# Minibinder mutations against a bacterial PPC domain-containing protein

A histidine on a β-strand, with a phenylalanine and a tyrosine nearby, marked the binding site on this bacterial PPC domain-containing protein. The design set against it was a 67-residue minibinder.

Target sequence: MYKKTKEGIIIGRIGYGEDLLTALLQVAKKENITLAKVEAIGALQRATIFYYHQDIKKYESVRFHEPMEIISLLGNISIKDGEPMVHAHVSLGNSKGELFGGHLASESIVFACEFMIFPLSGVSLERRLDDKTGLFLWDIK

Starting binder: RKIKIDVTLPKAPRPGEYYIFAVYYEEDGELKFAVAEQSLDGNKATLVIEKDLDPSLRFVVEVYTGQ

Folding the sequences together gives this model.
């Protein structure tokens, strides 16, 4: 659930037991977001992050089967192949205060999460395959 | 018994790309999130629903890409 400020900033919560990544995608789709900054804090019941192996250009998932603090979620929303994509990285803290981080993946299940989305206008960005990285990066001219 | 949903996509993900599956079920006139374990082999995905749900429920799967 979320509200929109007069400036167009979206402020809300992701529900208990929801998937953090897919819930953010749903907000982006519902609000027709084409470009935005996203941030969040909170806690996960469990987490999945990706690590991109640069040499083989493939993601590996890393799973945490324990509650984790969301110390930070920093990301962006942009259009990829005509659809919104949420690209976010997280810093996660365990019960001992150890920090882990990576690319936010699905199957990161919310305990409590407060988020902000800052839509941007006046710029149109698409993503284009970058052969060096194997990633679809913003096409900045 | 866990519910499994098989999805065949038009193509496999491109290099450096992955699919994101958002699963919902219809209950009491509402669509609700269903957390699913996801696996992909080429263009075929298997989604295993974590919650014990009635297999006769209507499920909706939305697919997104990420990187």
């Amino acid at each position: 659930m979320y509200k929109k400020t007069k400036e167009g900033i979206i402020i809300g919560r992701i529900g208990y037991g929801e998937d953090l990544l897919t819930a953010l995608l749903q907000v982006a789709k519902k609000e027709n977001i084409t470009l935005a900054k996203v941030e969040a804090i909170g806690a996960l019941q469990r987490a999945t992050i990706f690590y991109y192996h640069q040499d083989i250009k493939k993601y590996e998932s890393v799973r945490f089967h324990e509650p984790m603090e969301i110390i930070s979620l920093l990301g962006n929303i942009s259009i990829k192949d005509g659809e919104p994509m949420v690209h976010a990285h997280v810093s996660l803290g365990n019960s001992k205060g150890e920090l882990f981080g990576g690319h936010l993946a699905s199957e990161s299940i919310v305990f409590a999460c407060e988020f902000m989305i800052f839509p941007l206008s006046g710029v149109s960005l698409e993503r284009r395959l970058d052969d060096k990285t194997g990633l679809f990066l913003w096409d900045i001219k | 018994r866990k519910i499994k949903i098989d999805v065949t996509l038009p193509k496999a993900p491109r290099p450096g790309e992955y699919y994101i599956f958002a699963v919902y079920y219809e209950e009491d006139g509402e669509l609700k999130f269903a957390v699913a374990e996801q696996s992909l082999d080429g263009n075929k995905a298997t989604l295993v629903i974590e919650k014990d749900l009635d297999p006769s429920l209507r499920f909706v799967v939305e697919v997104y890409t990420g990187q």

All structures and effects on binding here were computed, not measured.

At the start, binder Tyr18 lay against target His103, Phe50 and Tyr59. Binder Ile20, Ala22, Tyr24 and Tyr64 faced the target helix running from Leu21 to Lys29, while binder Glu17 and the C-terminal Gln67 met target Lys80. Each variant was made from the baseline, meaning the best design up to that point, and compared with it.

## V35A

Predicted affinity for the target improved after V35A. Binder Val35, in a loop, had rested on target Ile109, whereas alanine made no steady contact. Binder Phe33 moved onto Ile109 and binder Ala36 onto target Asp19, so the smaller side chain may have let its neighbours settle differently. This variant became the baseline.

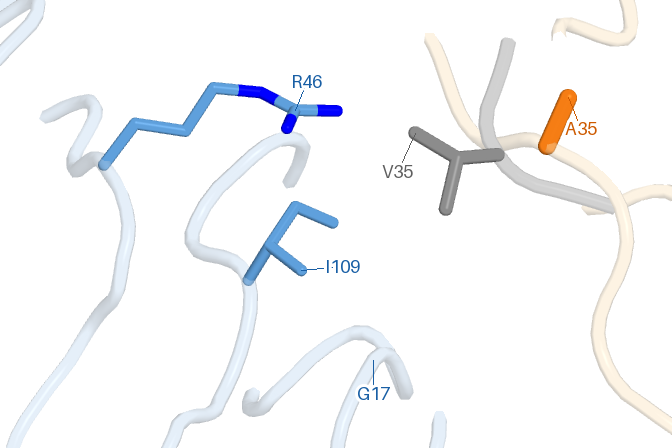
V35A near target Gly17, Arg46 and Ile109, with the old side chain gray, the new one orange and target residues blue. These views use one predicted model apiece and draw its polar contacts as dashes; the description keeps to bonds found in a majority of the models.

## E17K, F33L and A36L

Together, E17K, F33L and A36L severely compromised predicted affinity, and the model could not place the binder with confidence. Binder Glu17 had formed a salt bridge with target Lys80, which a lysine would be expected to repel. Binder Phe33 and Ala36 had both touched target Asp19, so their replacements could also have contributed. The baseline stood.

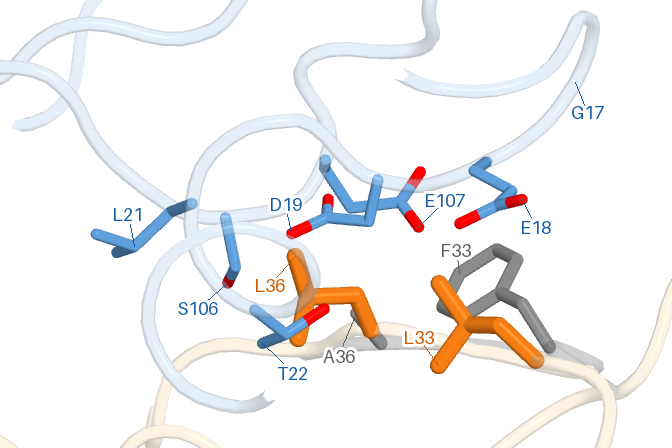
F33L and A36L laid onto the earlier pose, near target Glu18, Asp19 and Thr22.

## E50Y

With E50Y, the binder was predicted to bind about as tightly as the baseline. Neither glutamate nor tyrosine at this loop position held a steady contact with the target, which fit the neutral result. The mutation was not kept.

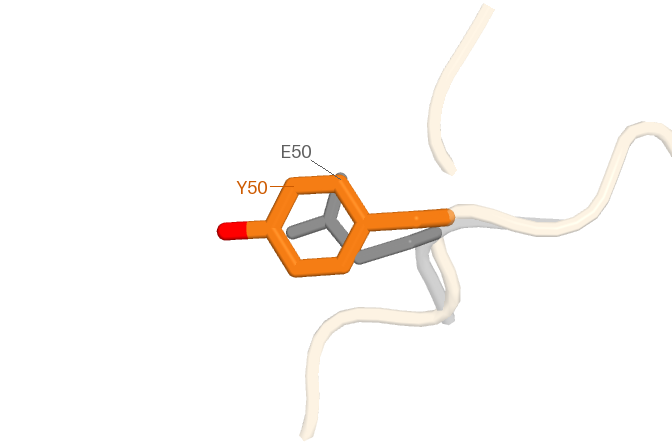
E50Y, with no target residue close enough to be drawn.

## R14N, E37Q and Q67L

The combination of R14N, E37Q and Q67L reduced predicted binding and was dropped. Binder Asn14 lost the arginine's salt bridge to target Asp81, and Gln37 lost the glutamate's bridge to target Arg63. Binder Leu67 stayed on target Met85 but gave up the glutamine's hydrogen bond to the backbone of target Phe136. These losses could not be weighed separately.

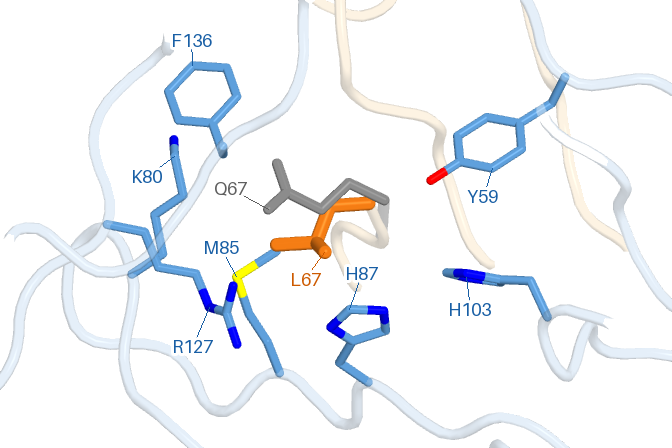
Q67L among target Lys80, Met85, His87, Arg127 and Phe136.

## G66Y

Predicted binding strength for G66Y was lower than for the baseline, which stayed in place. Binder Gly66, in the last strand, had only grazed target Met85. Tyrosine packed against target Leu21, Leu25, Met85 and Val86 and hydrogen-bonded to the Val86 backbone. These added contacts did not explain the decline, though the strand may need glycine's small size or flexibility.

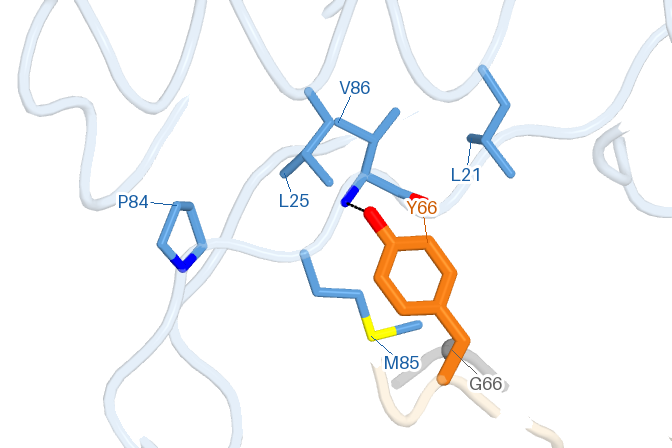
G66Y beside target Leu21, Leu25, Met85 and Val86.

## E37K

Modelled affinity after E37K was essentially unchanged. Binder Glu37, in a strand, had formed a salt bridge with target Arg63 and a backbone hydrogen bond with target Ser106. Lysine only brushed that region, but neighbouring binder Gln38 gained hydrogen bonds to target Ser106 and Glu107. The salt bridge thus looked dispensable. The mutation was not carried forward.

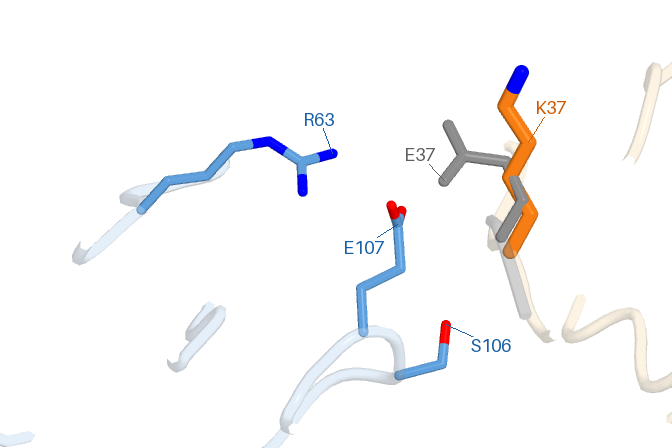
E37K near target Arg63, Ser106 and Glu107.

## R14N, G16N and T65M

The R14N, G16N and T65M mutations compromised predicted affinity and were discarded. Binder Asn16, replacing a loop glycine, hydrogen-bonded to the backbone of target Gly134, while Met65 made little contact, like the threonine before it. Binder Asn14 lost the arginine's contacts, and the unmutated Glu17 lost its salt bridge to target Lys80. A rearrangement of this loop was a plausible cause.

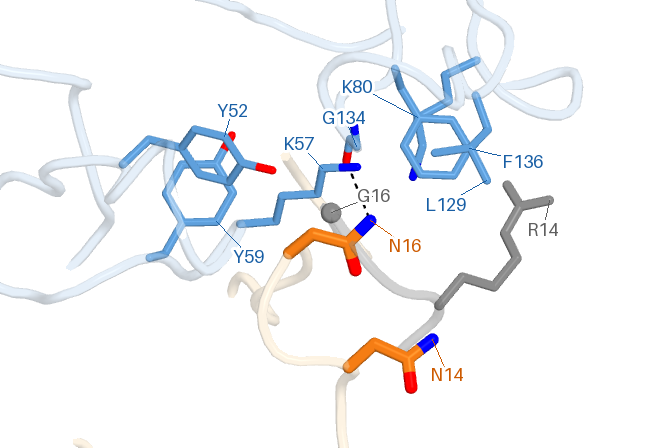
G16N and R14N near target Lys80, Gly134 and Phe136.

## G16Q, E17Q and E62K

Carrying G16Q, E17Q and E62K, the binder was predicted to bind far more loosely, with no reliable placement on the target. The mutations removed the charges that had paired binder Glu17 with target Lys80 and binder Glu62 with target Lys29, and added bulk at the loop glycine. Any of these might have mattered, and none was kept.

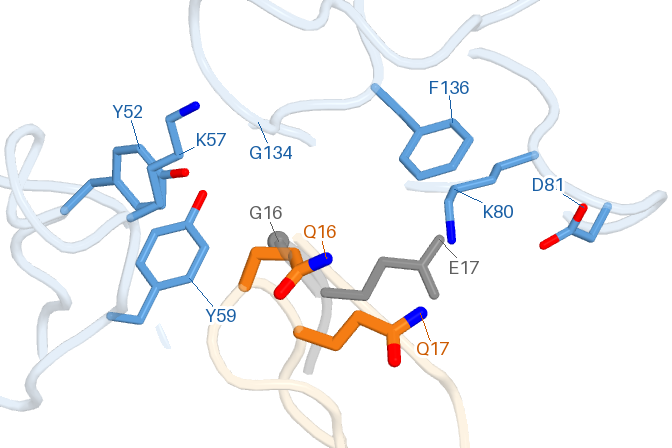
G16Q and E17Q near target Lys80, Asp81, Gly134 and Phe136.

## Q67N

Q67N left predicted binding about where it was. The shorter amide at the binder's C-terminus preserved the packing on target Lys80, Met85 and Phe136, along with the hydrogen bonds to target His103 and the Phe136 backbone. Glutamine's extra length seemed unnecessary, but the baseline retained it.

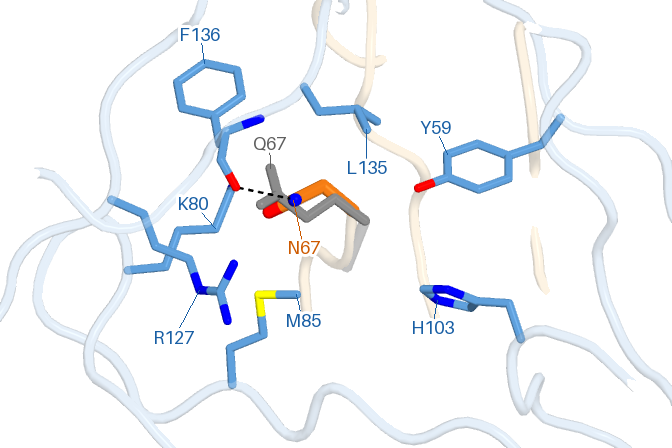
Q67N among target Lys80, Met85, His103 and Phe136.

## Y18Q, A36F and Y64W

Predicted binding strength with Y18Q, A36F and Y64W fell far below the baseline, and no trustworthy complex emerged. Glutamine removed the ring that binder Tyr18 had set against target Phe50, Tyr59 and His103. The other mutations added bulk where binder Ala36 met target Asp19 and binder Tyr64 met the target helix. Lost packing and crowding were both possible causes. The set was dropped.

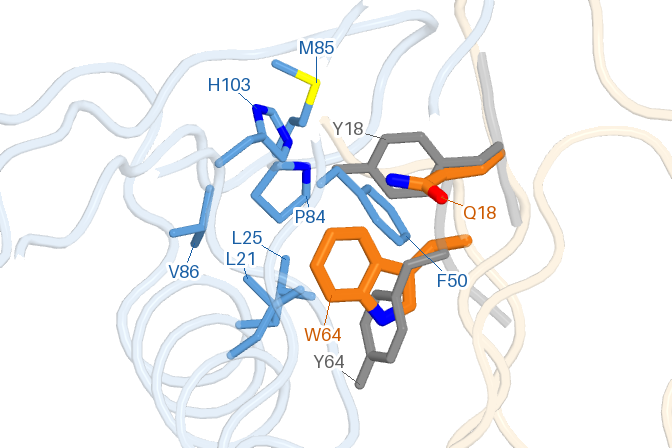
Y64W and Y18Q laid onto the earlier pose, near target Leu25, Phe50, Met85 and His103.

## E17Q, I20H and E37M

Affinity after E17Q, I20H and E37M was predicted to be reduced. Binder Gln17 still touched target Phe136 but could not form a salt bridge with target Lys80. Binder His20 kept the isoleucine's contact with target Leu21 and added hydrogen bonds to target Thr22 and Ser106, while Met37 leaned on target Glu107. The new polar contacts apparently did not offset the losses, and the baseline stood.

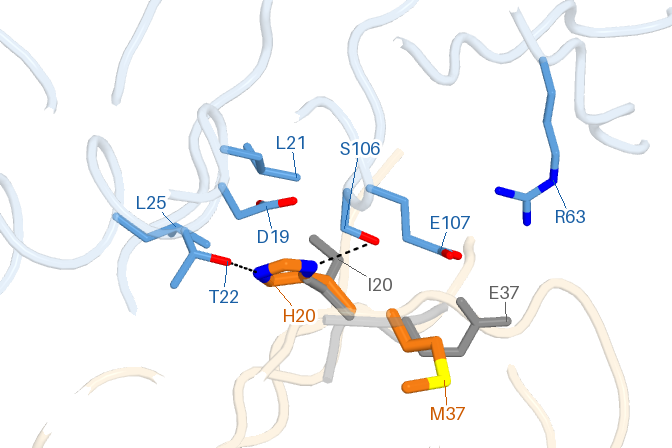
I20H and E37M near target Leu21, Thr22, Ser106 and Glu107.

## G16T

The G16T mutation compromised modelled affinity and was not kept. Where binder Gly16 had hardly met the target, threonine packed on target Tyr52, Lys57 and Gly134 and hydrogen-bonded to the Gly134 backbone. Elsewhere, binder Phe33 and Ala36 lost contacts with target Ile109 and Asp19. Since asparagine and glutamine had also appeared in poorer variants, this loop may depend on a shape that glycine adopts most easily.

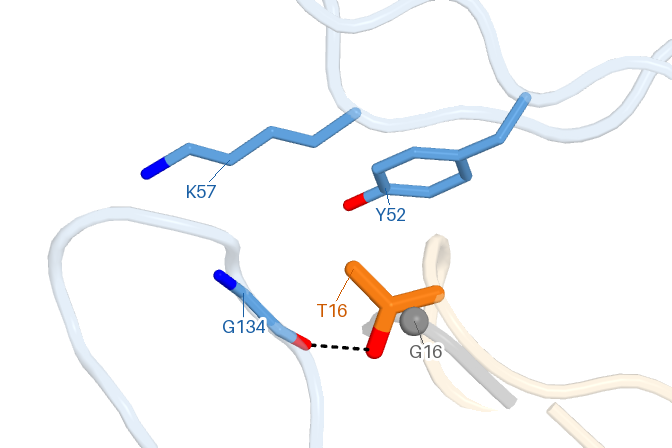
G16T beside target Tyr52, Lys57 and Gly134.

## Y18L

With Y18L, the binder was expected to bind more loosely than the baseline. Leucine at this strand position still reached target Phe50 but lost target Tyr59 and His103, including the hydrogen bond to the histidine. As a lone mutation, it suggested that hydrophobicity was not enough here and that tyrosine's ring, hydroxyl or both were needed. Tyr18 was retained.

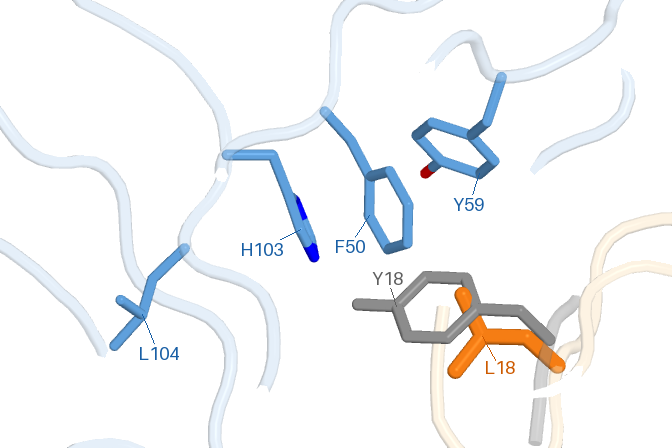
Y18L facing target Phe50, Tyr59 and His103.

## I20M, L40I and Y64R

Combining I20M, L40I and Y64R sharply reduced predicted binding. Binder Met20 reached beyond target Leu21 to Phe50, Ala105 and Ser106, but binder Ile40 lost the leucine's packing on target Phe50 and Tyr59. Binder Arg64 gave up the tyrosine's contacts with target Gln26 and Lys29 and reached target Thr22. Poorer cover of the aromatic patch and a positive charge near Lys29 may both have hurt. The variant was discarded.

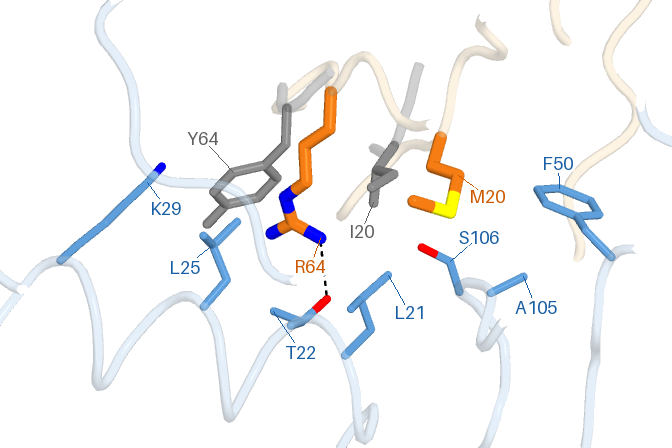
I20M and Y64R near target Leu21, Thr22, Leu25, Lys29 and Phe50.

## Q67Y

Predicted binding strength for Q67Y was roughly level with the baseline. Binder Tyr67 stayed on target Lys80 and Met85, trading the contacts with His103 and Phe136 for packing on Arg127 and a hydrogen bond to the Ser78 backbone. The C-terminus seemed able to sit in more than one way. The mutation was not adopted.

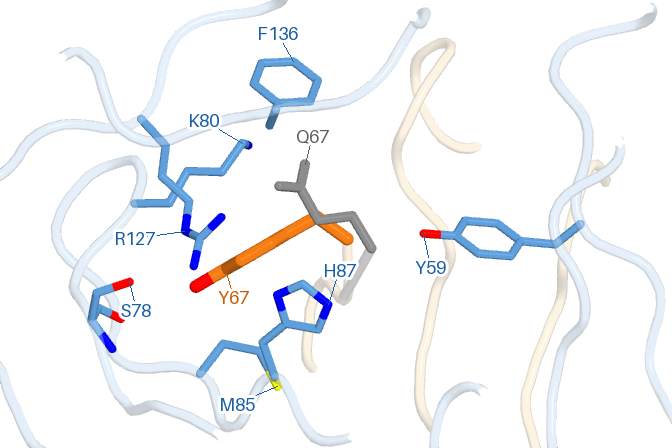
Q67Y among target Ser78, Lys80, Met85 and Arg127.

## F33N, E37R and Q67S

Predicted affinity improved after F33N, E37R and Q67S. Binder Asn33 gave up the phenylalanine's packing on target Ile109 but hydrogen-bonded to target Thr22 and the Asp19 backbone, so a small amide may suit this polar start of the helix. Binder Arg37 lay against target Glu107. Binder Ser67 kept the hydrogen bond to the target Phe136 backbone and made another, through its own backbone, to target Tyr59. No single mutation could be credited, and all three entered the baseline.

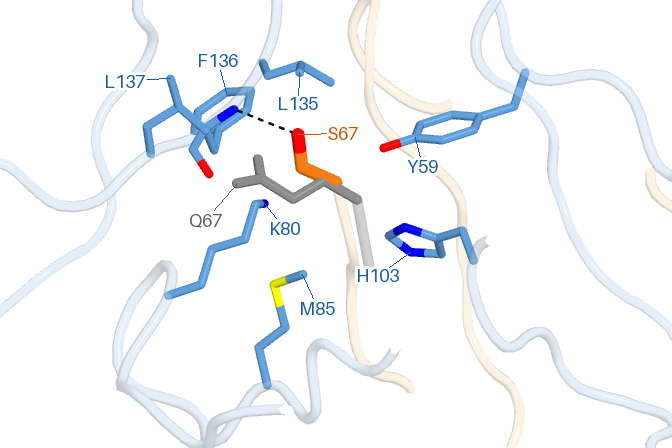
Q67S near target Tyr59, Lys80, His103 and Phe136.

## N33K, T65S and G66D

The N33K, T65S and G66D mutations compromised predicted affinity and were dropped. Binder Lys33 traded the asparagine's hydrogen bonds for a salt bridge with target Glu18, while Ser65 preserved the hydrogen bond to target Lys80. Binder Asp66 hydrogen-bonded to target His103, and binder Tyr18 lost its packing on that histidine. As with G66Y, a side chain at position 66 may have been poorly accommodated, though it was not isolated here.

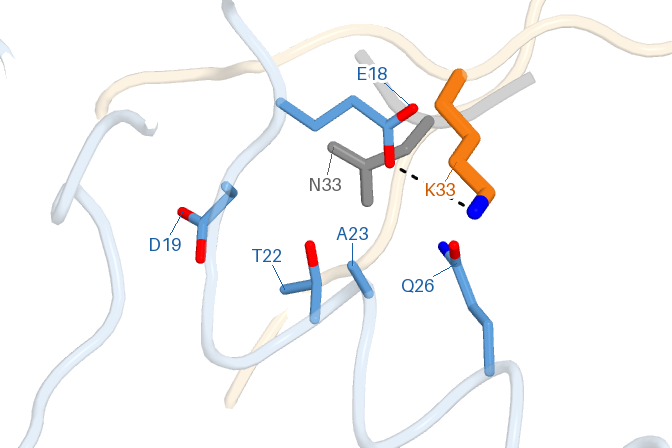
N33K near target Glu18, Asp19, Thr22 and Gln26.

## E17Y, I20A and E50P

With E17Y, I20A and E50P, the binder was predicted to bind far more loosely, and its position on the target was uncertain. The mutations removed the salt bridges from binder Glu17 to target Lys80 and from binder Glu50 to target Arg46, the latter present in this baseline. They also shortened the side chain that had covered target Leu21 and Leu25. The effects could not be separated, and the baseline stood.

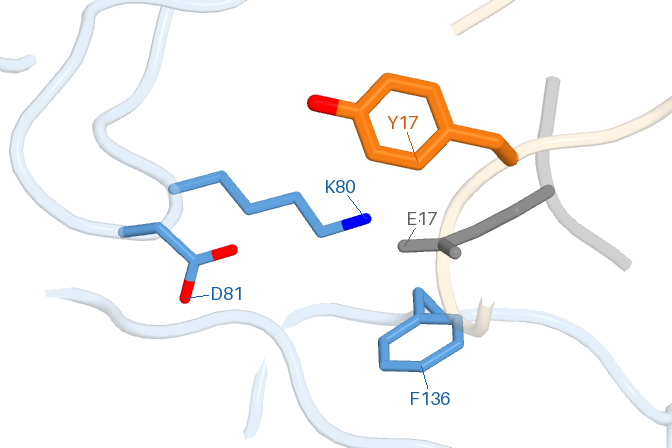
E17Y near target Lys80, Asp81 and Phe136.

## R37S, E50Y and E62L

Together, R37S, E50Y and E62L boosted predicted binding and were kept. Binder Tyr50 hydrogen-bonded to target Glu107 and packed on target Ile109, whereas the glutamate had paired with target Arg46 but sat near the like-charged Glu107. Binder Ser37 only skimmed Glu107, and position 62 had no steady contact before or after. E50Y alone had been neutral earlier, so any benefit from it probably depended on the other changes.

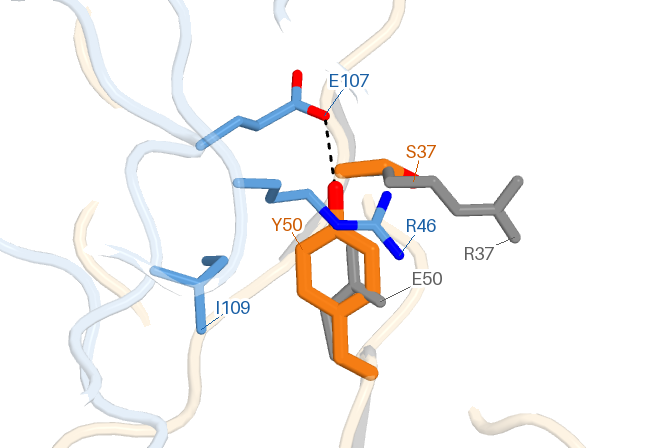
E50Y and R37S near target Arg46, Glu107 and Ile109.

## The final design

This last variant was the best overall, with a confidently modelled interface and predicted binding far better than at the start. It differed from the starting binder by F33N, V35A, E37S, E50Y, E62L and Q67S.

Final binder: RKIKIDVTLPKAPRPGEYYIFAVYYEEDGELKNAAASQSLDGNKATLVIYKDLDPSLRFVVLVYTGS

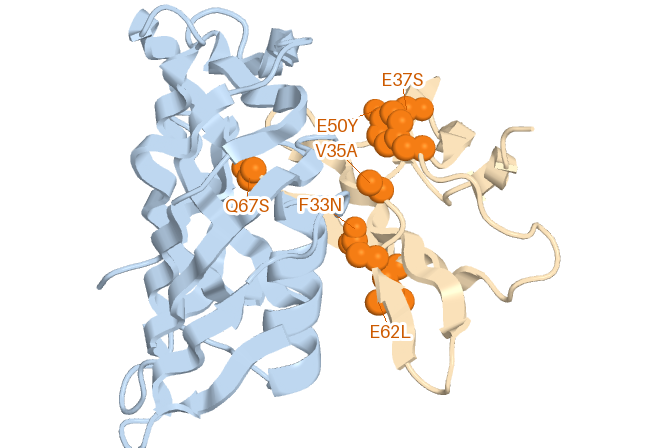
The final complex, with the target pale blue, the binder pale orange and side chains that differ from the start shown as orange spheres.

## What the target wants from a binder

The predictions favored tyrosine at binder position 18, against target Phe50, Tyr59 and His103. They also favored glutamate at 17, paired with target Lys80, and Ile20 and Tyr64 over the helix leucines. Every variant replacing one of those three did worse, although always with other mutations present.

Around this core, the favored design had a small residue at binder position 35, asparagine at 33 bonding to target Asp19 and Thr22, and tyrosine at 50 meeting target Glu107 and Ile109. Of these, only the alanine at 35 showed a gain on its own. Binder positions 37 and 67 accepted varied side chains.

The predictions argued against replacing binder Gly16 or Gly66, even when the new side chain added contacts. Less directly, they cautioned against bulk at binder position 36 and against positive charge facing target Lys80 or Lys29.